The target is a DNA binding HTH domain-containing protein from Nitrospinota.

Target sequence: MRKYRPESKPGDQAIVVSKTDQVLDGDSGVLPDDELRRMEHHNLLKALQQTRWQVAGSGGAAELLGIKPTTLASRIKKMNIKKPS

Starting nanobody (VHH), numbered sequentially rather than by an antibody scheme: QVKLEESGGGLVQAGRSLRLSCAASEHLDDLIMVGWFRQAPGKERESVAVIITGIDTASYADSVKGRFTISRDNAKKTLYLQMNSLKPEDTAVYYCAANSPDEPDFTSWGQGTQVTVSS

Predicted structure:
């Protein structure tokens, strides 16, 4: 059976569902912007933690992330990332 | 654009210490990165030490770790480099540099101060 059975009504539930629908829906490839920002924030924190908050230089987080140290420093400030006490 | 002016260079014997200062036209916490670079005769300019102002951490070149300390006084708009256990290899012109918001890299540079370490 093709599961893709059409939903009941084309306008009311389907649209709402389709906005969030599918399992992730078959919309699994497209993420909301705030989720992408959270993923980026988390990834930057991971890189900082793994490099003991060294941003520049050999073994630093910028090198690990594949970006310039000035780019990473700018992102840190824009996202208001702070080193834990 | 921030203006930077270095001072404190000079001739010093190996094993001794020297402290460099860099006066800035803006508060350093308004900048993204601030740091010291150096260029020895016949060599490319290299990073010595930088501060990432947003998280107040420093990064150092391997050749100076444990001997040099970068610091700042934001109220006085001044960046410092304390250089201990100096070696002849530290002989260079030292530059203060800064990266401001929305700039892709270090675009503000001082005129440099000469440090000469004699054996």
């Amino acid at each position: 059976m093709r599961k893709y059975r059409p939903e009941s009504k084309p306008g009311d539930q389907a649209i709402v569902v389709s906005k969030t629908d599918q399992v992730l829906d078959g919309d699994s490839g497209v993420l909301p912007d705030d989720e992408l920002r959270r993923m980026e924030h988390h990834n930057l924190l991971k890189a900082l933690q793994q490099t003991r908050w060294q941003v520049a230089g050999s073994g630093g987080a910028a090198e690990l992330l594949g970006i310039k140290p000035t780019t990473l420093a700018s992102r840190i400030k824009k996202m208001n990332i702070k080193k834990p006490s | 654009q921030v203006k930077l002016e270095e001072s404190g260079g000079g001739l010093v014997q190996a094993g001794r210490s020297l402290r460099l200062s860099c006066a800035a036209s803006e508060h350093l916490d308004d900048l993204i990165m601030v740091g010291w670079f150096r260029q020895a005769p016949g060599k490319e300019r290299e990073s010595v030490a930088v501060i990432i102002t947003g998280i107040d951490t420093a990064s150092y070149a391997d050749s100076v770790k444990g001997r040099f300390t970068i610091s700042r006084d934001n109220a006085k708009k001044t960046l410092y480099l304390q250089m201990n256990s100096l070696k002849p290899e530290d002989t260079a012109v030292y530059y203060c540099a800064a990266n401001s918001p929305d700039e892709p890299d270090f675009t503000s540079w001082g005129q440099g101060t000469q440090v000469t370490v004699s054996s």

All structures and binding effects described here come from computed models of the complex, not from measurements.

The first variant carries p.Pro104Asp in the binder's CDR3, where the proline backbone forms a hydrogen bond with target Thr70. Predicted binding is essentially unchanged, and the starting design remains the parent. Aspartate makes the same bond, probably because a main-chain interaction depends little on which of these side chains is attached.

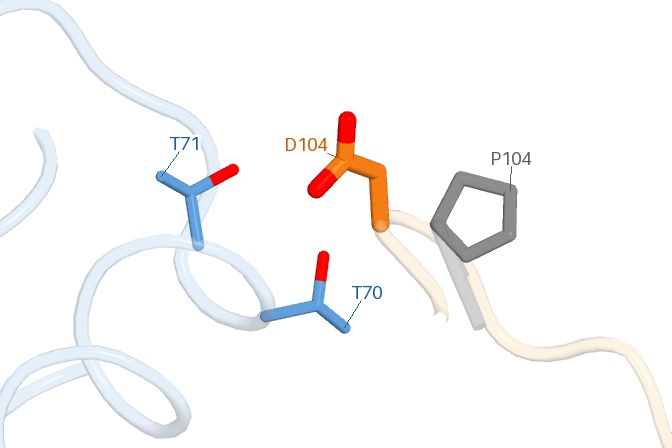
Close-up of p.Pro104Asp, with the old side chain in gray, the new one in orange, and target Thr70 and Thr71 in blue. Each close-up shows one of several predicted models, with close polar atoms joined by dashes; the description keeps to bonds found in a majority of the models.

In CDR2, p.Gly54Ala adds a methyl group to a residue that only grazes target Ile81 and Lys82. The mutation is predicted to boost binding greatly, and this variant becomes the parent. Ala54 rests against target Lys77, while binder Asp29 and Leu31 lose their backbone hydrogen bonds to that lysine. A compact nonpolar contact, perhaps helped by a less flexible loop, appears to outweigh those losses.

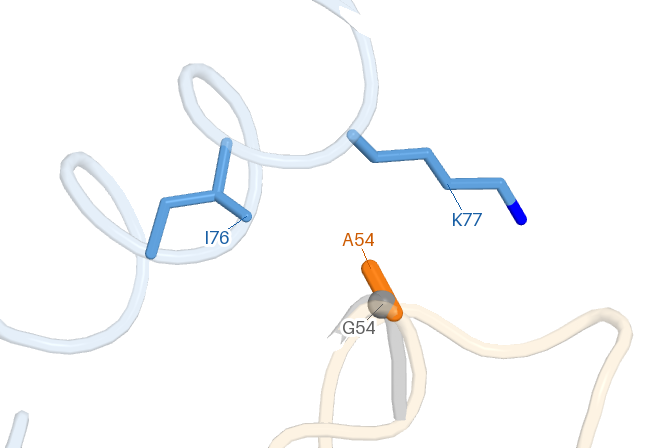
The p.Gly54Ala site with target Ile76 and Lys77.

The mutation p.Ile52Tyr replaces a CDR2 side chain that lies against target Val55 and Ala73. Predicted binding is much weaker than for the parent. The variant cannot be placed reliably on the target, so its contacts are unknown, but the aromatic ring is plausibly too large for the space over these two small residues.

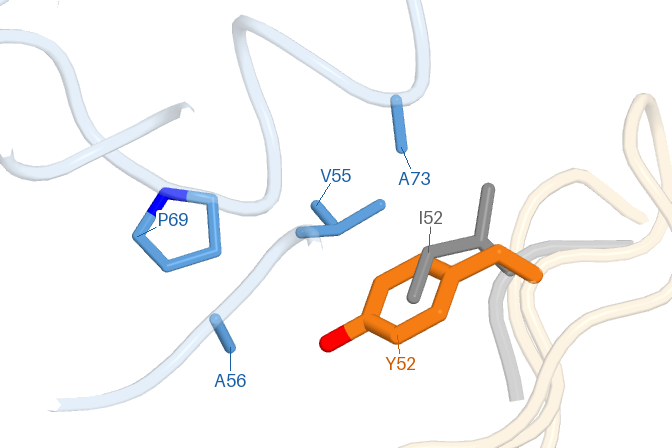
View of p.Ile52Tyr with target Val55, Ala56, Pro69 and Ala73.

With p.Ala54Pro, proline takes the place of the alanine that touches target Lys77. This is predicted to diminish binding, and alanine stays. Pro54 still meets the lysine, so the contacts do not explain the decline; the proline ring may impose a less suitable backbone shape on CDR2.

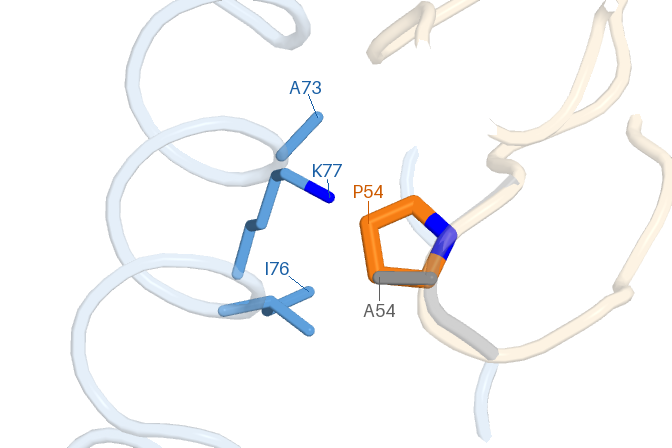
Target Ala73, Ile76 and Lys77 around p.Ala54Pro.

Binder Met33, in CDR1, spans Pro69, Thr70 and Ala73 on a target helix, and p.Met33Ala cuts its side chain back to a methyl group. Predicted binding falls sharply. Ala33 has no consistent contact with the target, and a new contact between binder Asp105 and target Thr70 does not compensate. Alanine is probably too short to cover this stretch of helix.

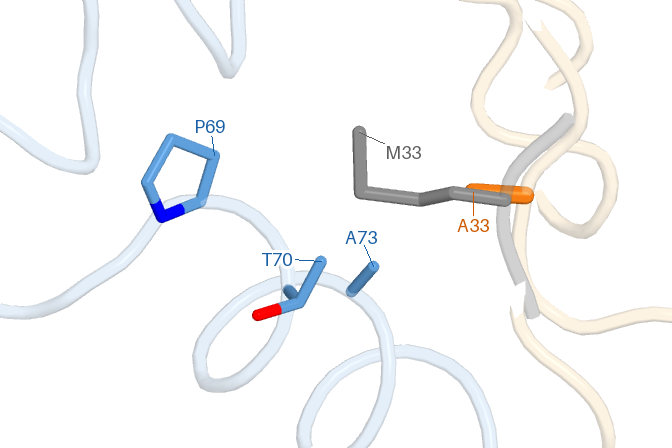
Close-up of p.Met33Ala with target Pro69, Thr70 and Ala73.

At the same position, p.Met33Trp exchanges the methionine lying across target Pro69, Thr70 and Ala73 for a large aromatic residue. The variant is predicted to bind far more weakly than the parent. No dependable arrangement of the complex emerges. Hydrophobicity alone seems insufficient, as a rigid indole may be unable to follow the surface the way a slender, flexible methionine does.

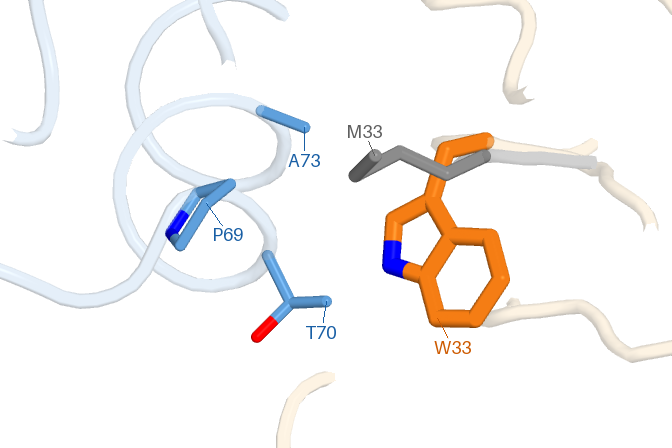
The p.Met33Trp site beside target Pro69, Thr70 and Ala73.

The next variant, p.Thr57Trp, alters a CDR2 threonine that leans on Lys83 in a target loop. A large loss of binding is predicted. The binder's position becomes uncertain, leaving no new contacts to interpret. One possibility is that tryptophan is too bulky to let CDR2 settle against the target.

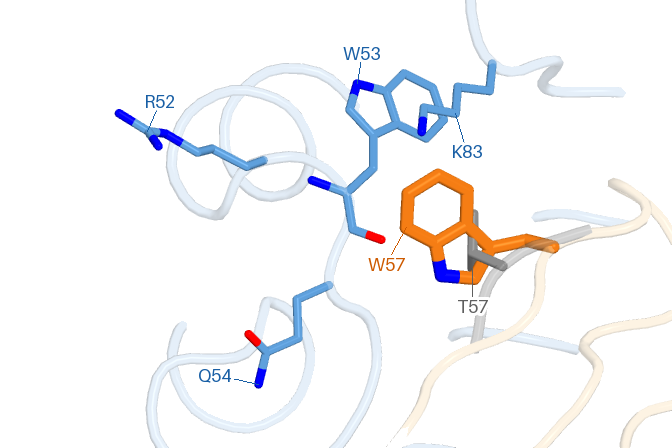
View of p.Thr57Trp with target Arg52, Trp53, Gln54 and Lys83.

In CDR3, p.Ser100Arg replaces a serine that has no persistent contact with the target. Predicted binding is stronger, and the mutation joins p.Gly54Ala in the parent. Arg100 has no persistent target contact either, so direct interactions do not account for the gain. An effect on loop conformation or longer-range electrostatics is possible but unproven.

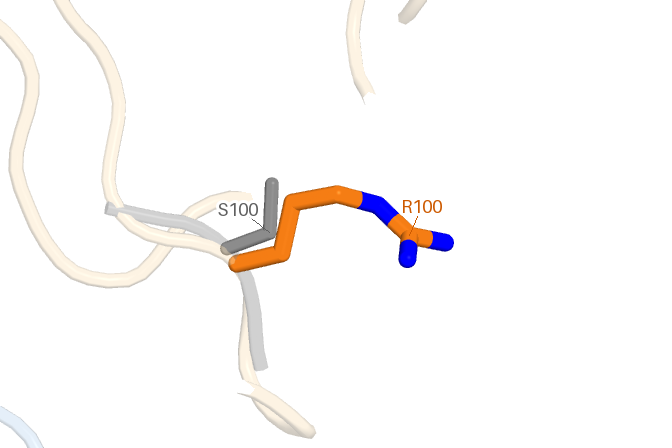
Close-up of p.Ser100Arg, with no target residue near enough to be drawn.

The mutation p.Met33Lys puts a charged side chain of similar length in place of the methionine covering target Pro69, Thr70 and Ala73. Relative to the new parent, it is predicted to diminish binding severely. The models give no trustworthy binding orientation. Burying an amino group on this largely nonpolar patch is likely costly, and the three substitutions together suggest that the site needs reach, a narrow shape and nonpolar character.

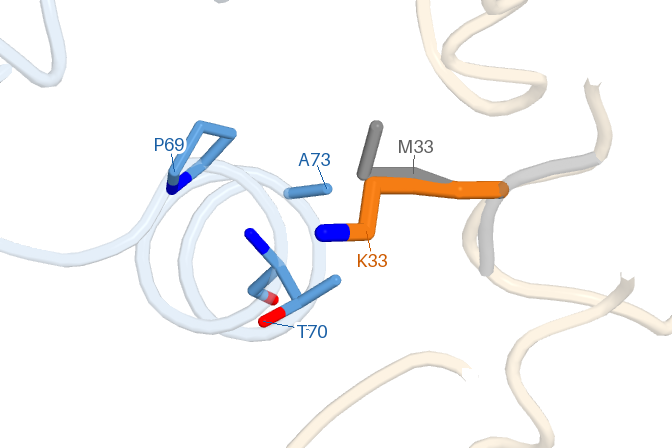
The p.Met33Lys variant laid onto the parent's pose, with target Pro69, Thr70 and Ala73.

Binder Ser59, in CDR2, both touches target Ala56 and hydrogen bonds to its backbone; p.Ser59Leu makes this residue larger and nonpolar. Predicted binding is much weaker. Leucine still touches Ala56 but loses the hydrogen bond. Elsewhere, binder Met33, Ile55 and Asn99 lose contact with target Pro69, Lys82 and Thr70, respectively, which suggests that the mutation removes a polar anchor and also shifts the binder.

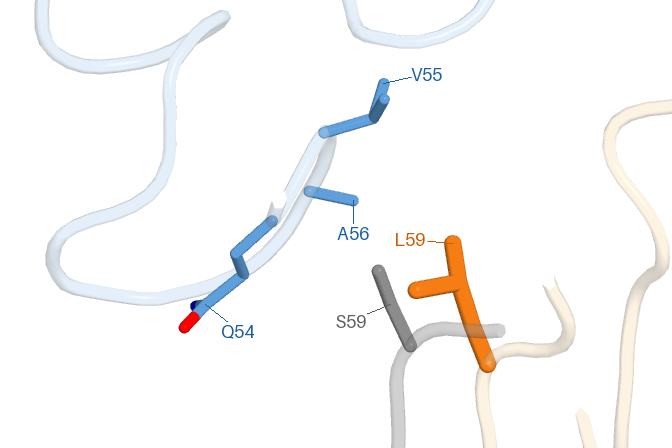
Target Gln54, Val55 and Ala56 around p.Ser59Leu.

With p.Asn99Asp, a CDR3 amide that sits against target Thr70 becomes a carboxylate of nearly the same shape. The change is predicted to diminish binding. Asp99 keeps the contact, so no lost partner explains the result. A charged group may pay a higher price than a neutral one for being partly shielded from water.

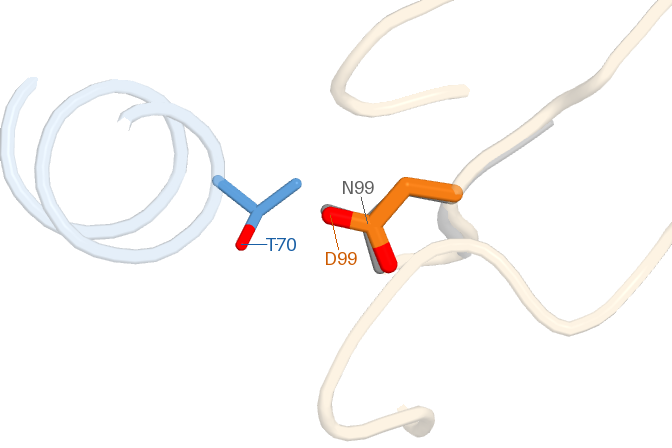
The p.Asn99Asp site with target Thr70.

The variant p.Ser59Thr retains a hydroxyl and adds a methyl group at the serine that contacts target Ala56 and bonds to its backbone. Predicted binding drops steeply. Thr59 stays against Ala56, but the hydrogen bond is gone. Branching probably turns the hydroxyl away from its partner, and the loss of this bond with both leucine and threonine points to a specific need for serine.

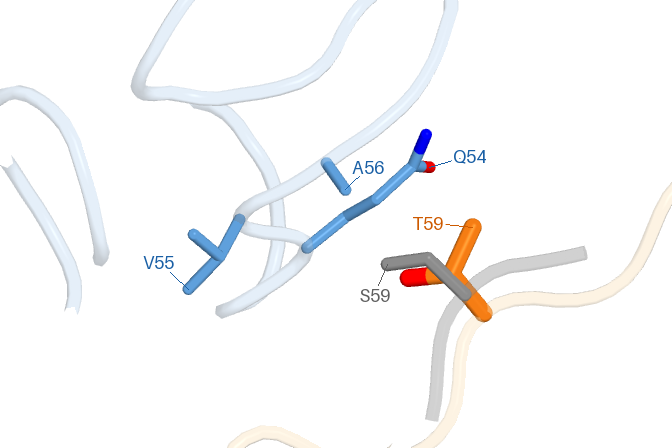
Close-up of p.Ser59Thr with target Gln54, Val55 and Ala56.

The reverse exchange at a nearby position, p.Thr57Ser, removes a methyl group from the threonine resting on target Lys83. Binding is predicted to be far weaker than the parent's. Ser57 gives up the lysine contact and instead hydrogen bonds to the backbone of target Trp53. The new bond apparently cannot replace threonine's fit, which neither a smaller nor a much larger residue has reproduced.

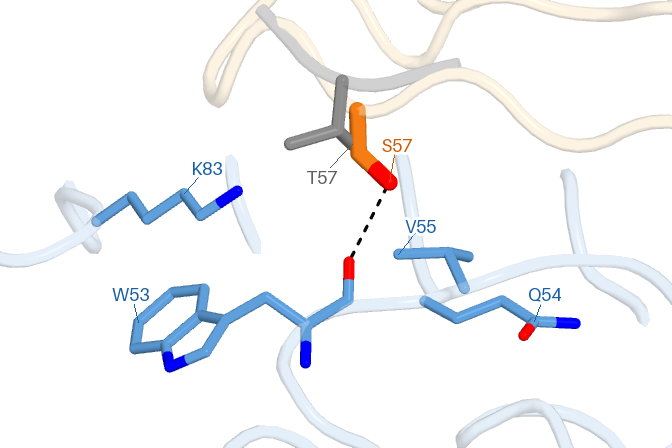
View of p.Thr57Ser with target Trp53, Gln54, Val55 and Lys83.

In p.Ile52Thr, the isoleucine against target Val55 and Ala73 gives way to a smaller, more polar residue that is also branched at its beta carbon. This is predicted to boost binding, and the mutation is carried forward with p.Gly54Ala and p.Ser100Arg. Thr52 touches the same two residues, leaving the cause of the gain open. Taken with the tyrosine result, it suggests a tight space better suited to a compact side chain.

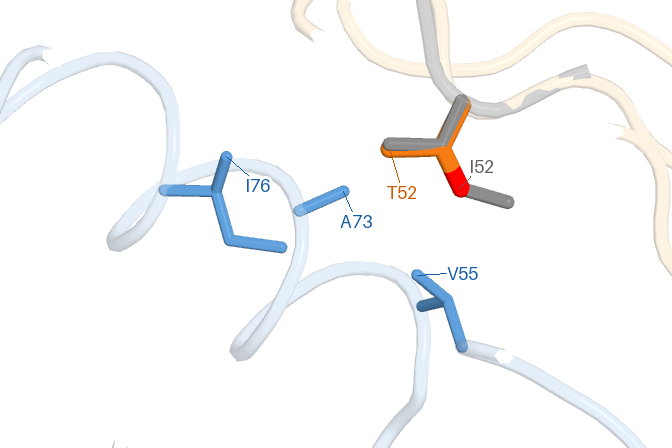
The p.Ile52Thr site beside target Val55, Ala73 and Ile76.

Back in CDR3, p.Asn99Trp introduces an indole where asparagine contacts target Thr70. Predicted binding is much weaker than for the updated parent. The modelled complex is too uncertain for contacts to be assigned. Crowding against the target helix is a likely cause, and with the aspartate result it implies a preference for a modestly sized, neutral residue.

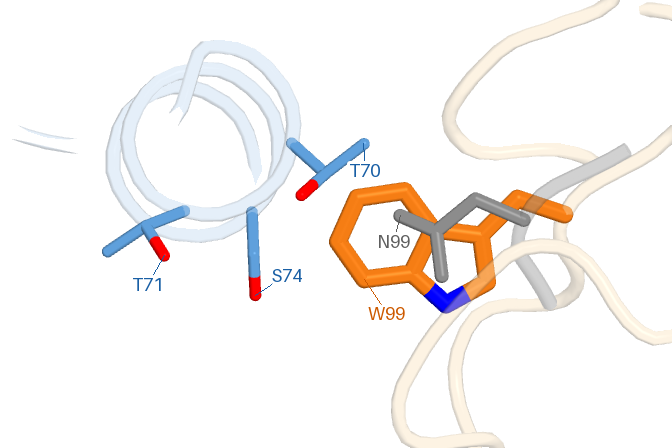
Target Thr70, Thr71 and Ser74 around p.Asn99Trp.

Binder Phe106 also lies against target Thr70, and p.Phe106Ser trades its ring for a hydroxyl. The variant has weaker predicted binding. Ser106 makes no lasting target contact, and the neighboring binder Asp105 loses its hydrogen bond to Thr70. Binder Pro101 and Pro104 gain contacts with target Lys77 and Ser74, respectively, so CDR3 seems to resettle less favorably without the ring to support it.

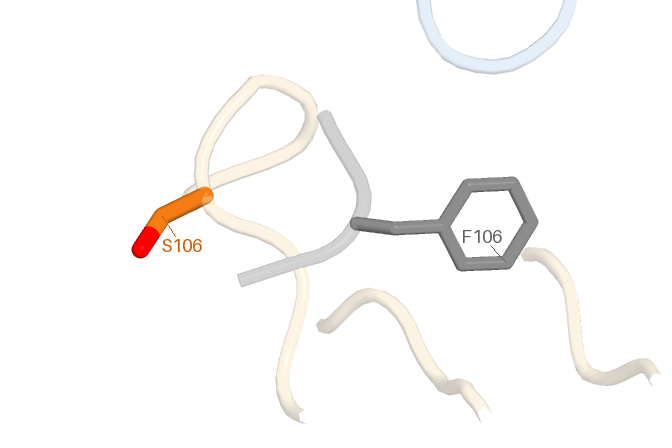
Close-up of p.Phe106Ser, with the parent laid onto the variant's pose and no target residue near enough to be drawn.

The mutation p.Ala54Leu enlarges the CDR2 side chain that meets target Lys77. It is predicted to diminish binding greatly. Leu54 reaches target Ile76 as well as Lys77, but binder Ile32 parts from target Ser74. The extra bulk may prop the binder away from the helix, gaining a local contact at the expense of the overall fit.

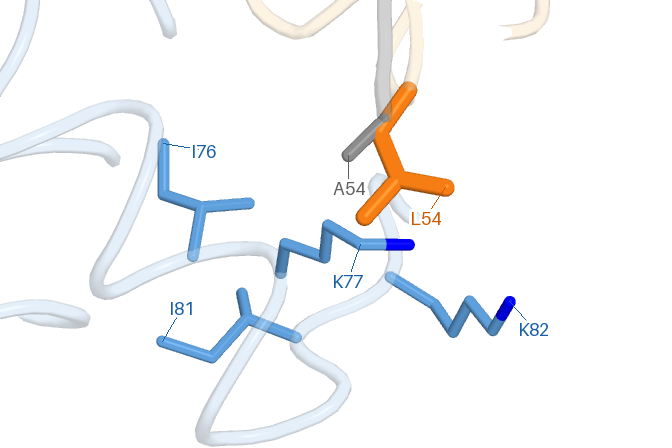
View of p.Ala54Leu with target Ile76, Lys77, Ile81 and Lys82.

One position along in CDR2, p.Ile55Arg substitutes a long, positively charged side chain for the isoleucine nestled against target Trp53, Ile76 and Lys83. Predicted binding is far weaker than for the parent. The models do not settle on a credible complex, so the arginine's contacts are unknown. Its charge is probably ill suited to the nonpolar surfaces of Trp53 and Ile76 and may also be repelled by nearby target lysines.

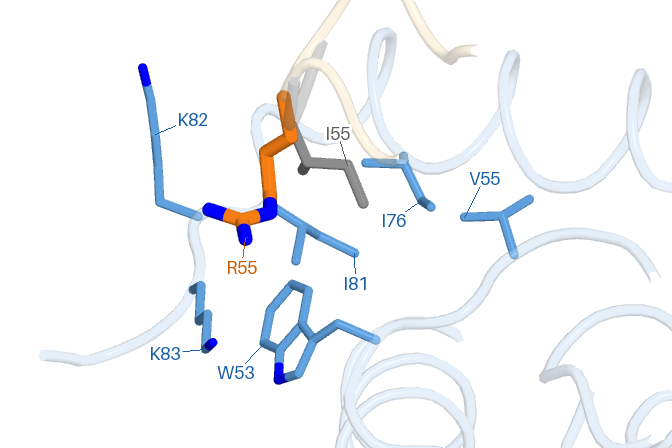
The p.Ile55Arg site with target Trp53, Val55, Ile76, Ile81, Lys82 and Lys83.

In CDR1, p.Asp29Ser removes the charge from a residue that only brushes target Lys77 in the parent. Predicted binding stays about the same, and the parent is retained. Ser29 is similarly marginal to the interface, which suggests that the aspartate gains little from having a lysine nearby.

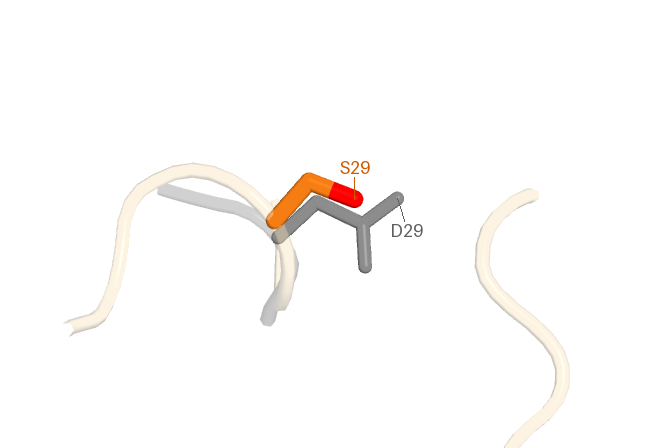
Close-up of p.Asp29Ser, with no target residue close enough to appear.

The best design overall carries p.Ile52Thr + p.Gly54Ala + p.Ser100Arg. Its predicted binding is much stronger than that of the starting nanobody, and its interface is modelled with confidence.

Final sequence: QVKLEESGGGLVQAGRSLRLSCAASEHLDDLIMVGWFRQAPGKERESVAVITTAIDTASYADSVKGRFTISRDNAKKTLYLQMNSLKPEDTAVYYCAANRPDEPDFTSWGQGTQVTVSS

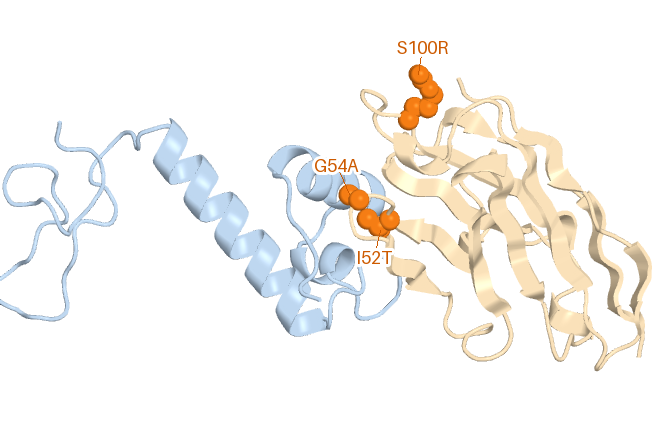
The whole final complex, with the target in pale blue, the binder in pale orange, and the side chains of binder Thr52, Ala54 and Arg100 as orange spheres.

Taken together, the predictions favor a binder that fits closely over the target's helical face from Pro69 to Lys77 and reaches the loop residues beside it. In CDR1, Ile32 covers target Ala73, Ser74 and Lys77, although no variant tests it. Position 33 does best with a long, slender, nonpolar side chain such as methionine across target Pro69, Thr70 and Ala73.

In CDR2, a single methyl group can change predicted binding greatly. The favored residues are a compact threonine at position 52 against target Val55 and Ala73, an alanine at 54 against target Lys77, and a hydrophobic isoleucine at 55 against target Trp53, Ile76 and Lys83. Threonine is preferred at position 57, and serine at 59, where it hydrogen bonds to the backbone of target Ala56.

CDR3 gathers around target Thr70, with the predictions favoring a neutral asparagine at position 99 and a phenylalanine ring at 106. Binder Asp105, also untested, adds a hydrogen bond to Thr70 and a salt bridge with target Lys68. Arginine is favored at position 100 for reasons the contacts do not reveal, while positions 29 and 104 each tolerate the one substitution tried.

The predictions argue against large aromatic residues at binder positions 33, 52, 57 and 99, positive charge at 33 and 55, negative charge at 99, and proline or leucine at 54. They also disfavor shortening the side chains at 33, 57 and 106 or enlarging the one at 59. On this target, close fit appears to matter more than added bulk.